# Fitting a helical minibinder to an HxlR family regulator

A protein surface that mixes hydrophobic side chains, charged groups and exposed backbone poses a chemical problem. A binder has to cover the nonpolar parts while making up for the water it strips from the polar ones. The target here, a bacterial transcriptional regulator of the HxlR family, presents such a surface to a 65-residue minibinder.

Target sequence: MIKENLKKFELIEDCPVRSVLDRVGDKWSILVITILGECGTLRFNELNAVIGTISQKMLTVTLKTLEADGLISRKIYPQVPPRVEYSLTPLGESLLPAMSLLVDWALKNMPAIQASRKEYSQRKVLV

Starting binder sequence: MSEREREKAEFLERMGRFMAEAIRRRIAEARANGLDEPEARAEIRERKRRSEPRMAVLYELMQDQ

The two are predicted to dock like this:
Amino acid sequence: MIKENLKKFELIEDCPVRSVLDRVGDKWSILVITILGECGTLRFNELNAVIGTISQKMLTVTLKTLEADGLISRKIYPQVPPRVEYSLTPLGESLLPAMSLLVDWALKNMPAIQASRKEYSQRKVLV
Amino acid sequence: MSEREREKAEFLERMGRFMAEAIRRRIAEARANGLDEPEARAEIRERKRRSEPRMAVLYELMQDQ
């Protein structure tokens, strides 16, 4: 079962699993996905304002990547000036529980990780 | 109040503003789509329940170092 699934992934040229894992490892992608999950549909300037620490260039790249992966949608309303809105797709919505599990694990286990880091550093000083 | 505590409070206030607007929009959409009031309230309760772990994600990621 596991061996057959790994073989299947090796045969997929553009592996969707890799694309999703790359997004979970990207701070800006996680922030955008999570903010859209909490706030619903937002405009570019609203996303930029909520995050506060992202450059407009980086937010543009992040949004394009997420749209290309099918995790968010971009909608243009015919207005003067045009209104551009971003929201999670159903696929993007389905990613949120998986991301929450990783955060829960990190929060639960960070004290043990920090203790291990301290132990390692103290051993290194004495040697 | 430390600078980090102030930054956290400001972030949560920004999030609260946008979340309140999102709730207002969903209620208006529910009414426009004929959803009755108990269904709209149930949707809001479920969204609130899902919000807590996602706020933890946002809080951790907004921390510098």

All structures and binding outcomes described here are computed predictions, with none measured in the laboratory. Each step makes substitutions in the best design so far and is compared with that design.

## Step 1: Arginine 54 to leucine and valine 57 to leucine

Changing arginine 54 to leucine and valine 57 to leucine, in the binder's second helix, gives a predicted gain. Arg54 lies against target Glu38 and Leu96, whereas Leu54 meets target Thr34, Leu96, Met99 and Ser100. Leu57 keeps valine's contact with target Val103 and also reaches Ile30.

Elsewhere, binder Arg26 gains a hydrogen bond to the target's Gly37 backbone, binder Arg47 forms a salt bridge with target Glu93, and the binder's Arg50 backbone bonds to target Ser100. Better nonpolar coverage may help seat the whole binder. Both substitutions are carried forward.

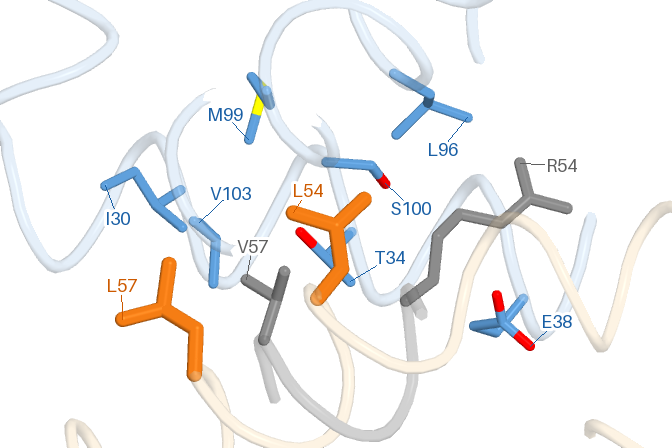
Arginine 54 to leucine and valine 57 to leucine, with old side chains gray, new ones orange, and target residues including Ile30, Leu96 and Val103 blue. Throughout, dashed lines are the polar contacts of just the one model drawn; the discussion ignores those that don't recur across predictions.

## Step 2: Leucine 54 to asparagine and leucine 58 to lysine

Leucine 54 to asparagine with leucine 58 to lysine brings a large predicted loss. Binder Leu54 covers the patch around target Leu96, and Leu58 rests on target Leu31 and Thr34. The variant cannot be placed reliably, but burying an amide and a charge against these largely nonpolar surfaces is probably costly. Both leucines stay.

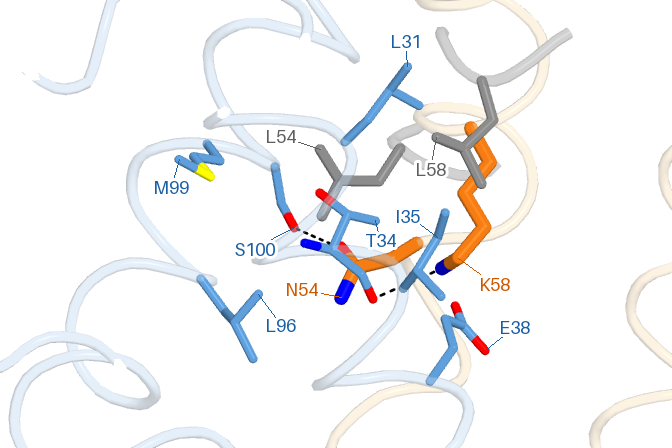
Leucine 54 to asparagine and leucine 58 to lysine, near target Leu31, Thr34 and Leu96.

## Step 3: Proline 53 to methionine

Proline 53 to methionine ranks worse and is dropped. The compact proline ring sits against target Ser100, Val103 and Asp104. With no dependable model of the new complex, the cause is uncertain: a long, flexible chain may fit poorly here, or proline may help shape the second helix.

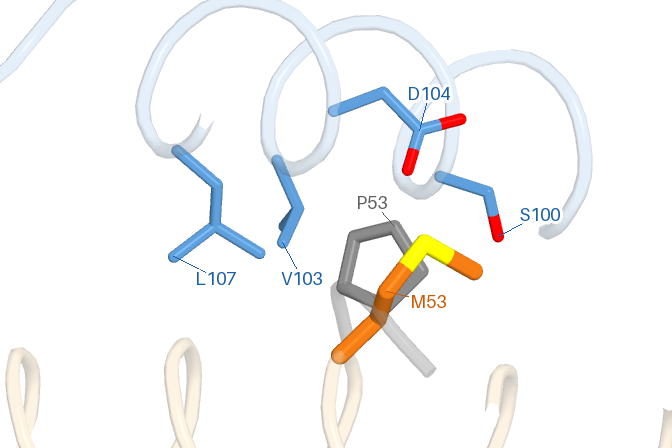
Proline 53 to methionine, beside target Ser100, Val103, Asp104 and Leu107.

## Step 4: Leucine 54 to isoleucine and leucine 57 to methionine

The pairing of leucine 54 to isoleucine and leucine 57 to methionine underperforms in silico. The leucines, which are retained, span a target surface that includes Ile30, Leu96 and Val103. Their replacements' contacts are unresolved, but both are also hydrophobic, suggesting that shape matters at one or both positions.

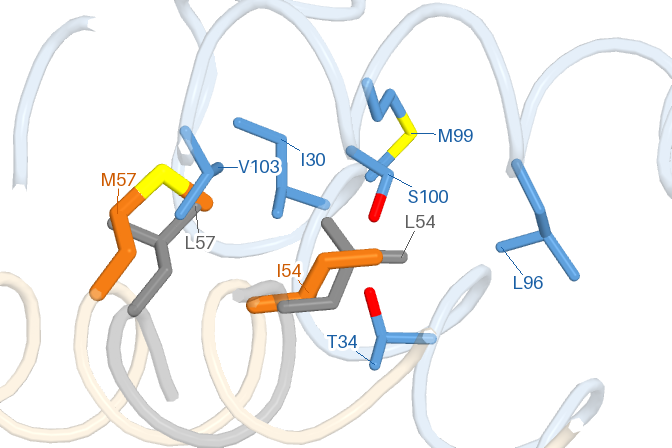
Leucine 54 to isoleucine and leucine 57 to methionine, with target Ile30, Leu96 and Val103.

## Step 5: Arginine 26 to glutamate

Arginine 26 to glutamate, in the first helix, is expected to reduce affinity sharply. Arginine donates a hydrogen bond to the backbone of target Gly37, which a negatively charged glutamate cannot do. Repulsion from target Glu38 may add to the cost, although the variant's placement is uncertain. Arginine stays.

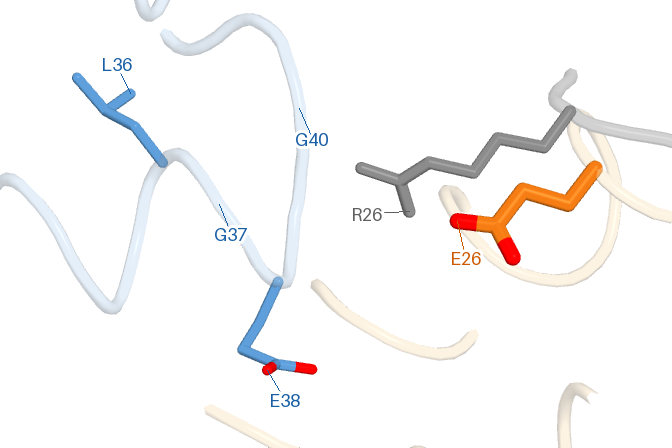
Arginine 26 to glutamate, near target Leu36, Gly37, Glu38 and Gly40.

## Step 6: Methionine 55 to leucine

Methionine 55 to leucine is predicted to be damaging and is set aside. Binder Met55 lies against target Glu38, whose side chain offers nonpolar carbons as well as a charge. No clear bound arrangement emerges for leucine, but its branched chain may follow that surface less easily.

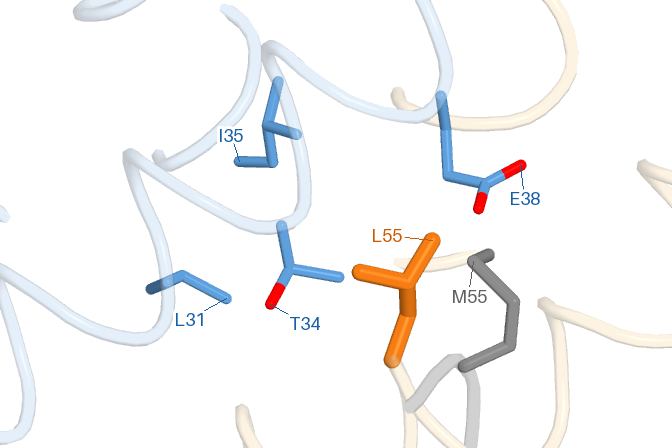
Methionine 55 to leucine, with target Leu31, Thr34, Ile35 and Glu38.

## Step 7: Arginine 26 to serine and arginine 47 to tyrosine

Together, arginine 26 to serine and arginine 47 to tyrosine rank far worse. Both arginines hydrogen-bond to the target's Gly37 backbone, and Arg47 also pairs with target Glu93. The new contacts cannot be assigned, but serine probably lacks the reach, and tyrosine cannot supply the positive charge. Neither is kept.

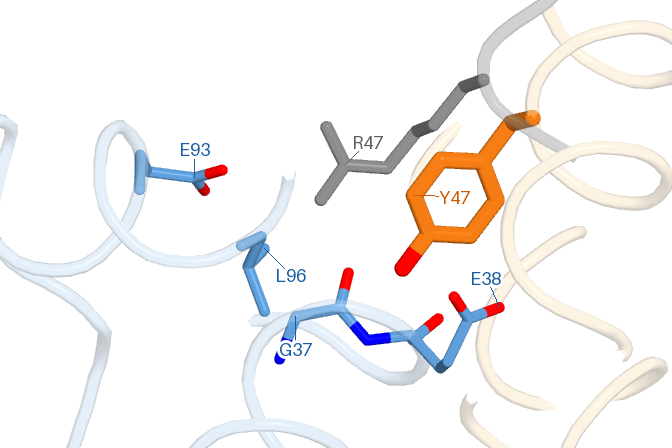
Arginine 47 to tyrosine, with the variant overlaid on the earlier design's pose near target Gly37 and Glu93.

## Step 8: Phenylalanine 18 to leucine and arginine 26 to leucine

A predicted loss follows phenylalanine 18 to leucine with arginine 26 to leucine. Binder Phe18 covers target Cys39, Leu42, Glu46 and Val50, while Arg26 bonds to target Gly37. Losing either the broad ring or the hydrogen-bond donor could be responsible, and there is no trustworthy structure to consult. The pair is discarded.

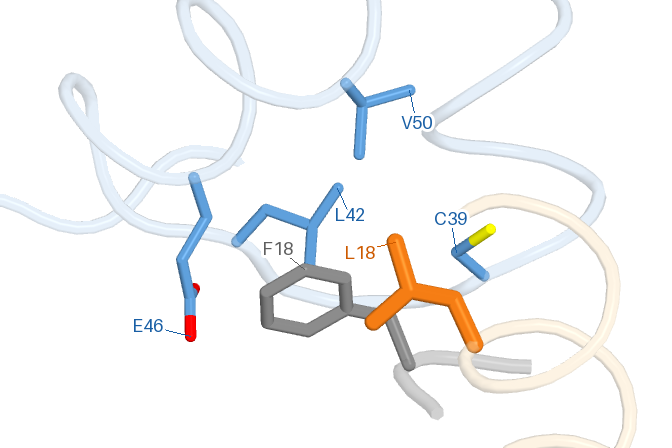
Phenylalanine 18 to leucine, among target Cys39, Leu42, Glu46 and Val50.

## Step 9: Alanine 22 to asparagine

Alanine 22 to asparagine is expected to enhance affinity. From the first helix, alanine touches only target Cys39. Asparagine fits against target Glu38, Cys39 and Gly40 and hydrogen-bonds to the Glu38 backbone. Backbone groups at a helix end often lack partners, which plausibly explains why an amide suits this spot. Binder Phe11 also gains contact with target Ile35, and binder Arg26 forms a salt bridge with target Glu93. Asn22 is carried forward.

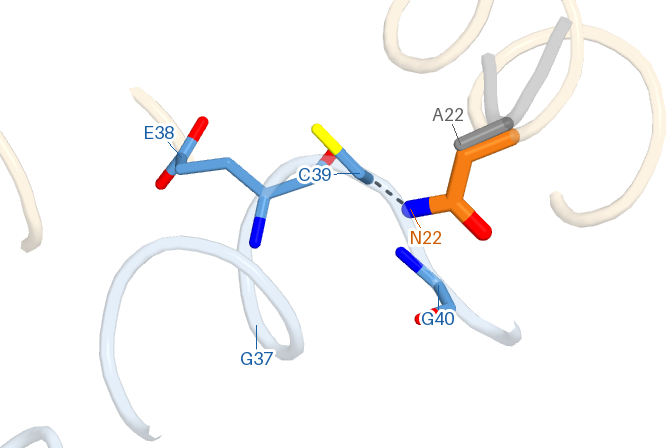
Alanine 22 to asparagine, beside target Gly37, Glu38, Cys39 and Gly40.

## Step 10: Phenylalanine 18 to leucine and glutamate 52 to serine

Phenylalanine 18 to leucine with glutamate 52 to serine is predicted to be strongly damaging. Leu18 still meets target Cys39, Leu42 and Val50 but misses Glu46. Binder Phe11 loses target Ile35, and binder Arg47 loses its bond to target Gly37. Binder position 52 has no consistent contact in either form, though serine could destabilize its helix. Neither substitution is retained.

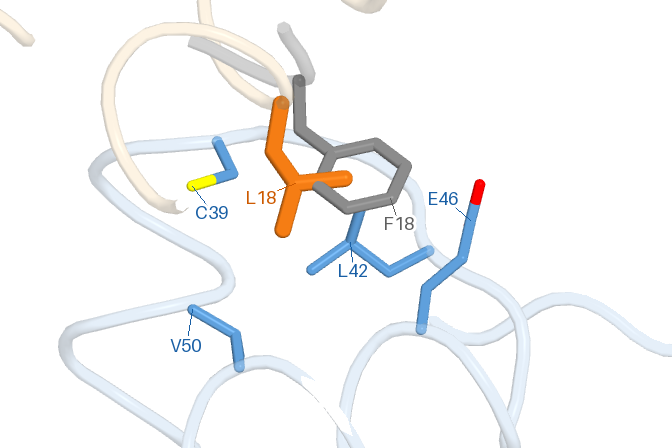
Phenylalanine 18 to leucine, facing target Cys39, Leu42, Glu46 and Val50.

## Step 11: Leucine 58 to serine and glutamine 65 to aspartate

Leucine 58 to serine with glutamine 65 to aspartate is predicted to be tolerated, ranking about the same. Leu58 rests on target Ile30, Leu31 and Thr34, while serine only grazes the latter two. The binder's last residue lets go of target Thr53, and binder Leu54 shifts from target Thr34 to Leu96. The contacts do not explain why the lost packing costs so little. The best design so far is unchanged.

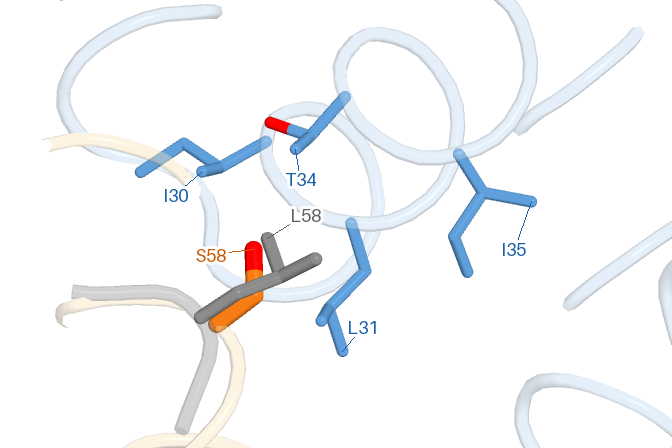
Leucine 58 to serine, near target Ile30, Leu31, Thr34 and Ile35.

## Step 12: Glutamate 21 to arginine and methionine 62 to isoleucine

With glutamate 21 to arginine and methionine 62 to isoleucine, the binder outperforms the best design so far in silico. Glu21 has no lasting target contact, whereas Arg21 hydrogen-bonds to the backbone of target Thr41. Ile62 keeps methionine's contact with target Ile51 but gives up Leu31, and binder Leu54 trades target Thr34 for Leu96. A long donor reaching loop backbone is a plausible benefit, though neither substitution is tested alone. Both are carried forward.

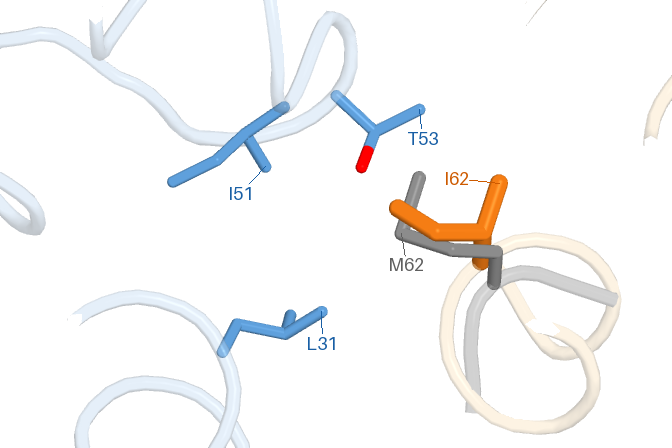
Methionine 62 to isoleucine, with target Leu31, Ile51 and Thr53.

## Step 13: Arginine 50 to tyrosine and leucine 58 to tyrosine

Arginine 50 to tyrosine plus leucine 58 to tyrosine produces a large predicted loss. Tyr50 preserves the backbone bond to target Ser100 and adds contact with Pro97. Tyr58 keeps target Leu31 and Ile35, loses Thr34 and bonds to the Val50 backbone, while binder Asn22 stops packing against target Glu38. The bulky rings may disturb the fit despite their new contacts, and both are dropped.

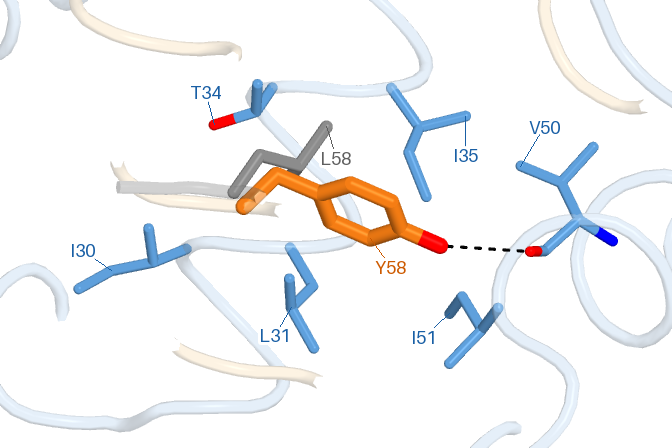
Leucine 58 to tyrosine, among target Leu31, Thr34, Ile35 and Val50.

## Step 14: Methionine 55 to valine

Methionine 55 to valine ranks worse, so methionine remains. Both side chains touch target Glu38, and the contacts alone do not explain the difference. Since leucine also underperforms here, a flexible, unbranched chain may fit best.

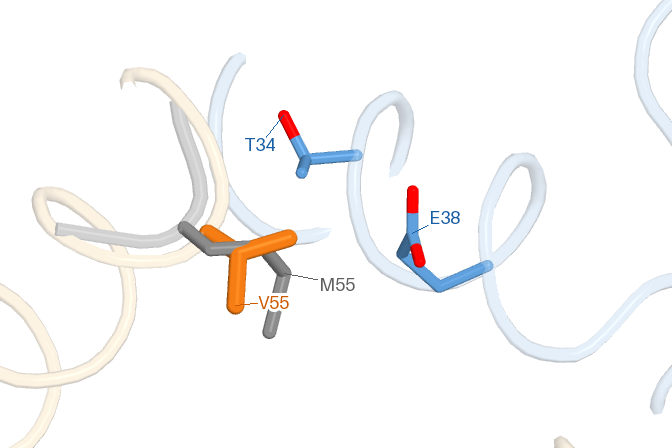
Methionine 55 to valine, beside target Thr34 and Glu38.

## Step 15: Proline 53 to serine and leucine 54 to threonine

Proline 53 to serine with leucine 54 to threonine is expected to reduce affinity greatly. Ser53 touches target Ser100 and hydrogen-bonds to Asp104 but loses proline's contact with Val103. Thr54 meets target Thr34 and Glu38 in place of Leu96, Met99 and Ser100. Binder Arg26 and Arg50 lose their hydrogen bonds to the target, and binder Leu61 leaves target Lys27. The new polar contact seems a poor exchange, and the pair is set aside.

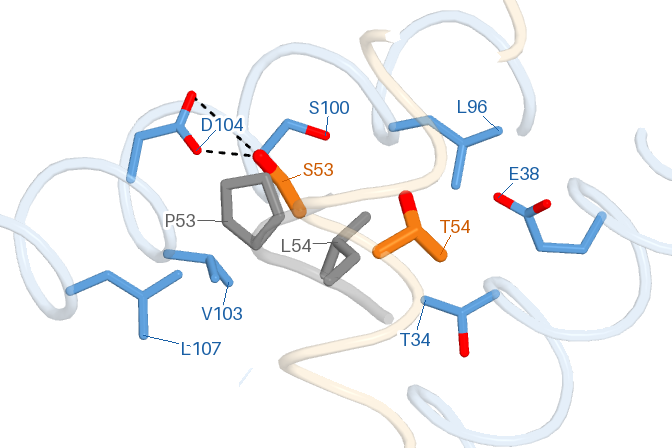
Proline 53 to serine and leucine 54 to threonine, near target Thr34, Leu96, Ser100 and Asp104.

## Step 16: Phenylalanine 11 to lysine and leucine 58 to phenylalanine

Phenylalanine 11 to lysine with leucine 58 to phenylalanine underperforms badly in silico. Binder Phe11 covers target Ile35 and Val50, while lysine finds no regular partner. Phe58 extends leucine's contacts to target Val50 and Ile51, but binder Arg14 loses its hold on target Ala49 and Val50. New contacts from binder Met19, Arg25 and Arg26 apparently cannot offset the disruption. Neither substitution is kept.

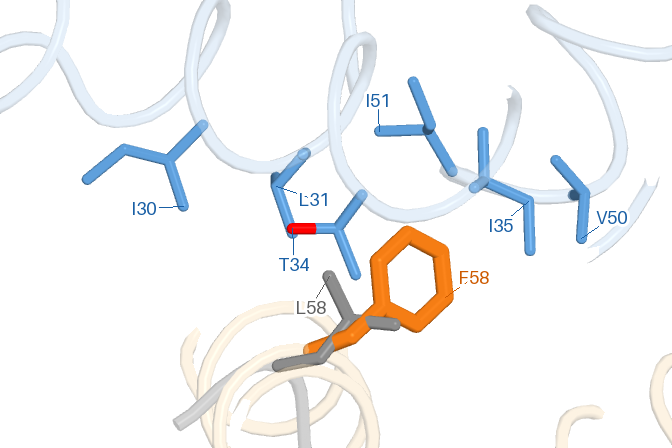
Leucine 58 to phenylalanine, with target Leu31, Ile35, Val50 and Ile51.

## Step 17: Arginine 14 to tyrosine and leucine 54 to phenylalanine

Combining arginine 14 to tyrosine with leucine 54 to phenylalanine ranks far worse. Tyr14 touches target Val50 but lacks arginine's bonds to the Ala49 and Val50 backbone. Phe54 gains target Thr34 and Val103 but loses Leu96. Binder Leu57 and Leu61 leave target Ile30, and binder Asn22 loses packing against target Glu38. Missing bonds, crowding or both may be responsible, and the pair is discarded.

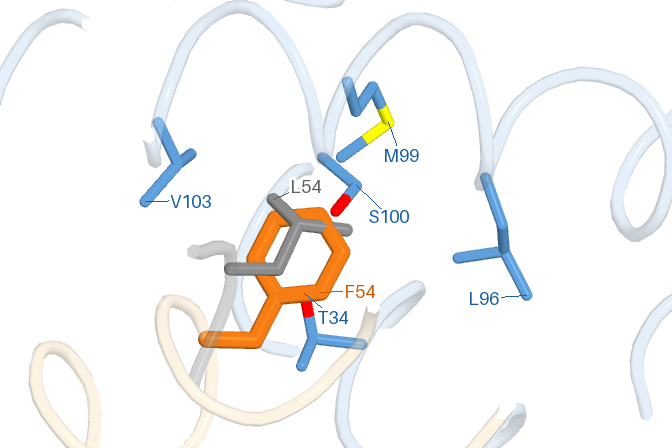
Leucine 54 to phenylalanine, among target Thr34, Leu96, Met99 and Val103.

## Step 18: Leucine 61 to isoleucine

Leucine 61 to isoleucine is predicted to be roughly neutral. Isoleucine keeps target Lys27 and Leu31 while losing Ile30, suggesting some latitude in shape near the end of the second helix. The substitution is not carried forward.

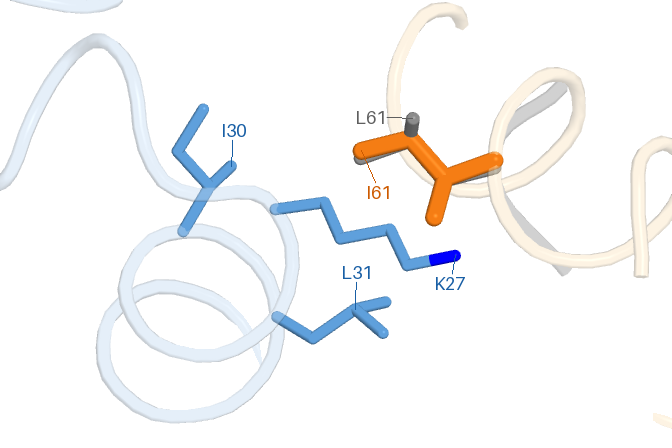
Leucine 61 to isoleucine, beside target Lys27, Ile30 and Leu31.

## The resulting design and what the predictions favor

The overall best design comes from step 12 and ranks far better than the start, with a confidently modelled interface. It carries glutamate 21 to arginine, alanine 22 to asparagine, arginine 54 to leucine, valine 57 to leucine and methionine 62 to isoleucine.

Final binder sequence: MSEREREKAEFLERMGRFMARNIRRRIAEARANGLDEPEARAEIRERKRRSEPLMALLYELIQDQ

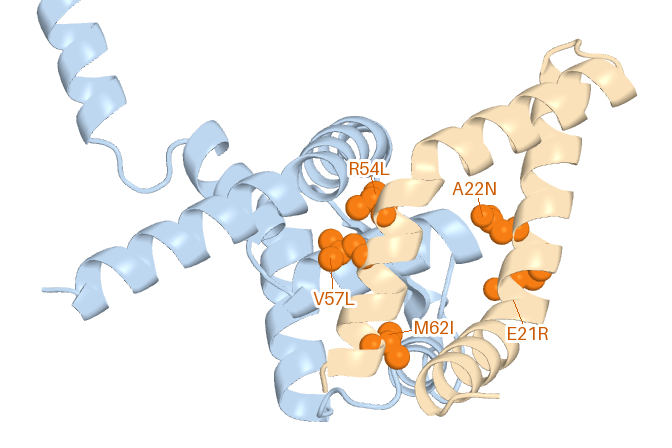
The whole final complex, with the target pale blue, the binder pale orange, and side chains that differ from the start as orange spheres.

The predictions favor hydrogen-bond donors facing the target's exposed backbone. Binder Asn22 serves target Gly37 and Glu38, binder Arg21 reaches target Thr41, and binder Arg14 holds target Ala49 and Val50. Binder Arg26 and Arg47 bond to target Gly37 while matching the charge of Glu93.

On the nonpolar surfaces, they favor leucines at binder positions 54 and 57, covering target Ile30, Leu96, Met99 and Val103, and phenylalanines at binder positions 11 and 18, around target Val50. Single substitutions support the binder's Asn22, Arg26, compact Pro53 and flexible Met55, while the other preferences rest on paired changes. There is some room at binder position 61 for isoleucine, and at 58 for serine in the pairing tried.

The predictions disfavor removing the arginines that bond to target backbone, putting branched chains at binder position 55, and making binder position 54 polar. Designs with lysine or an aromatic ring at binder position 58 also rank far worse, though always alongside another substitution. Overall, they favor adding contacts that leave the existing backbone hydrogen bonds intact.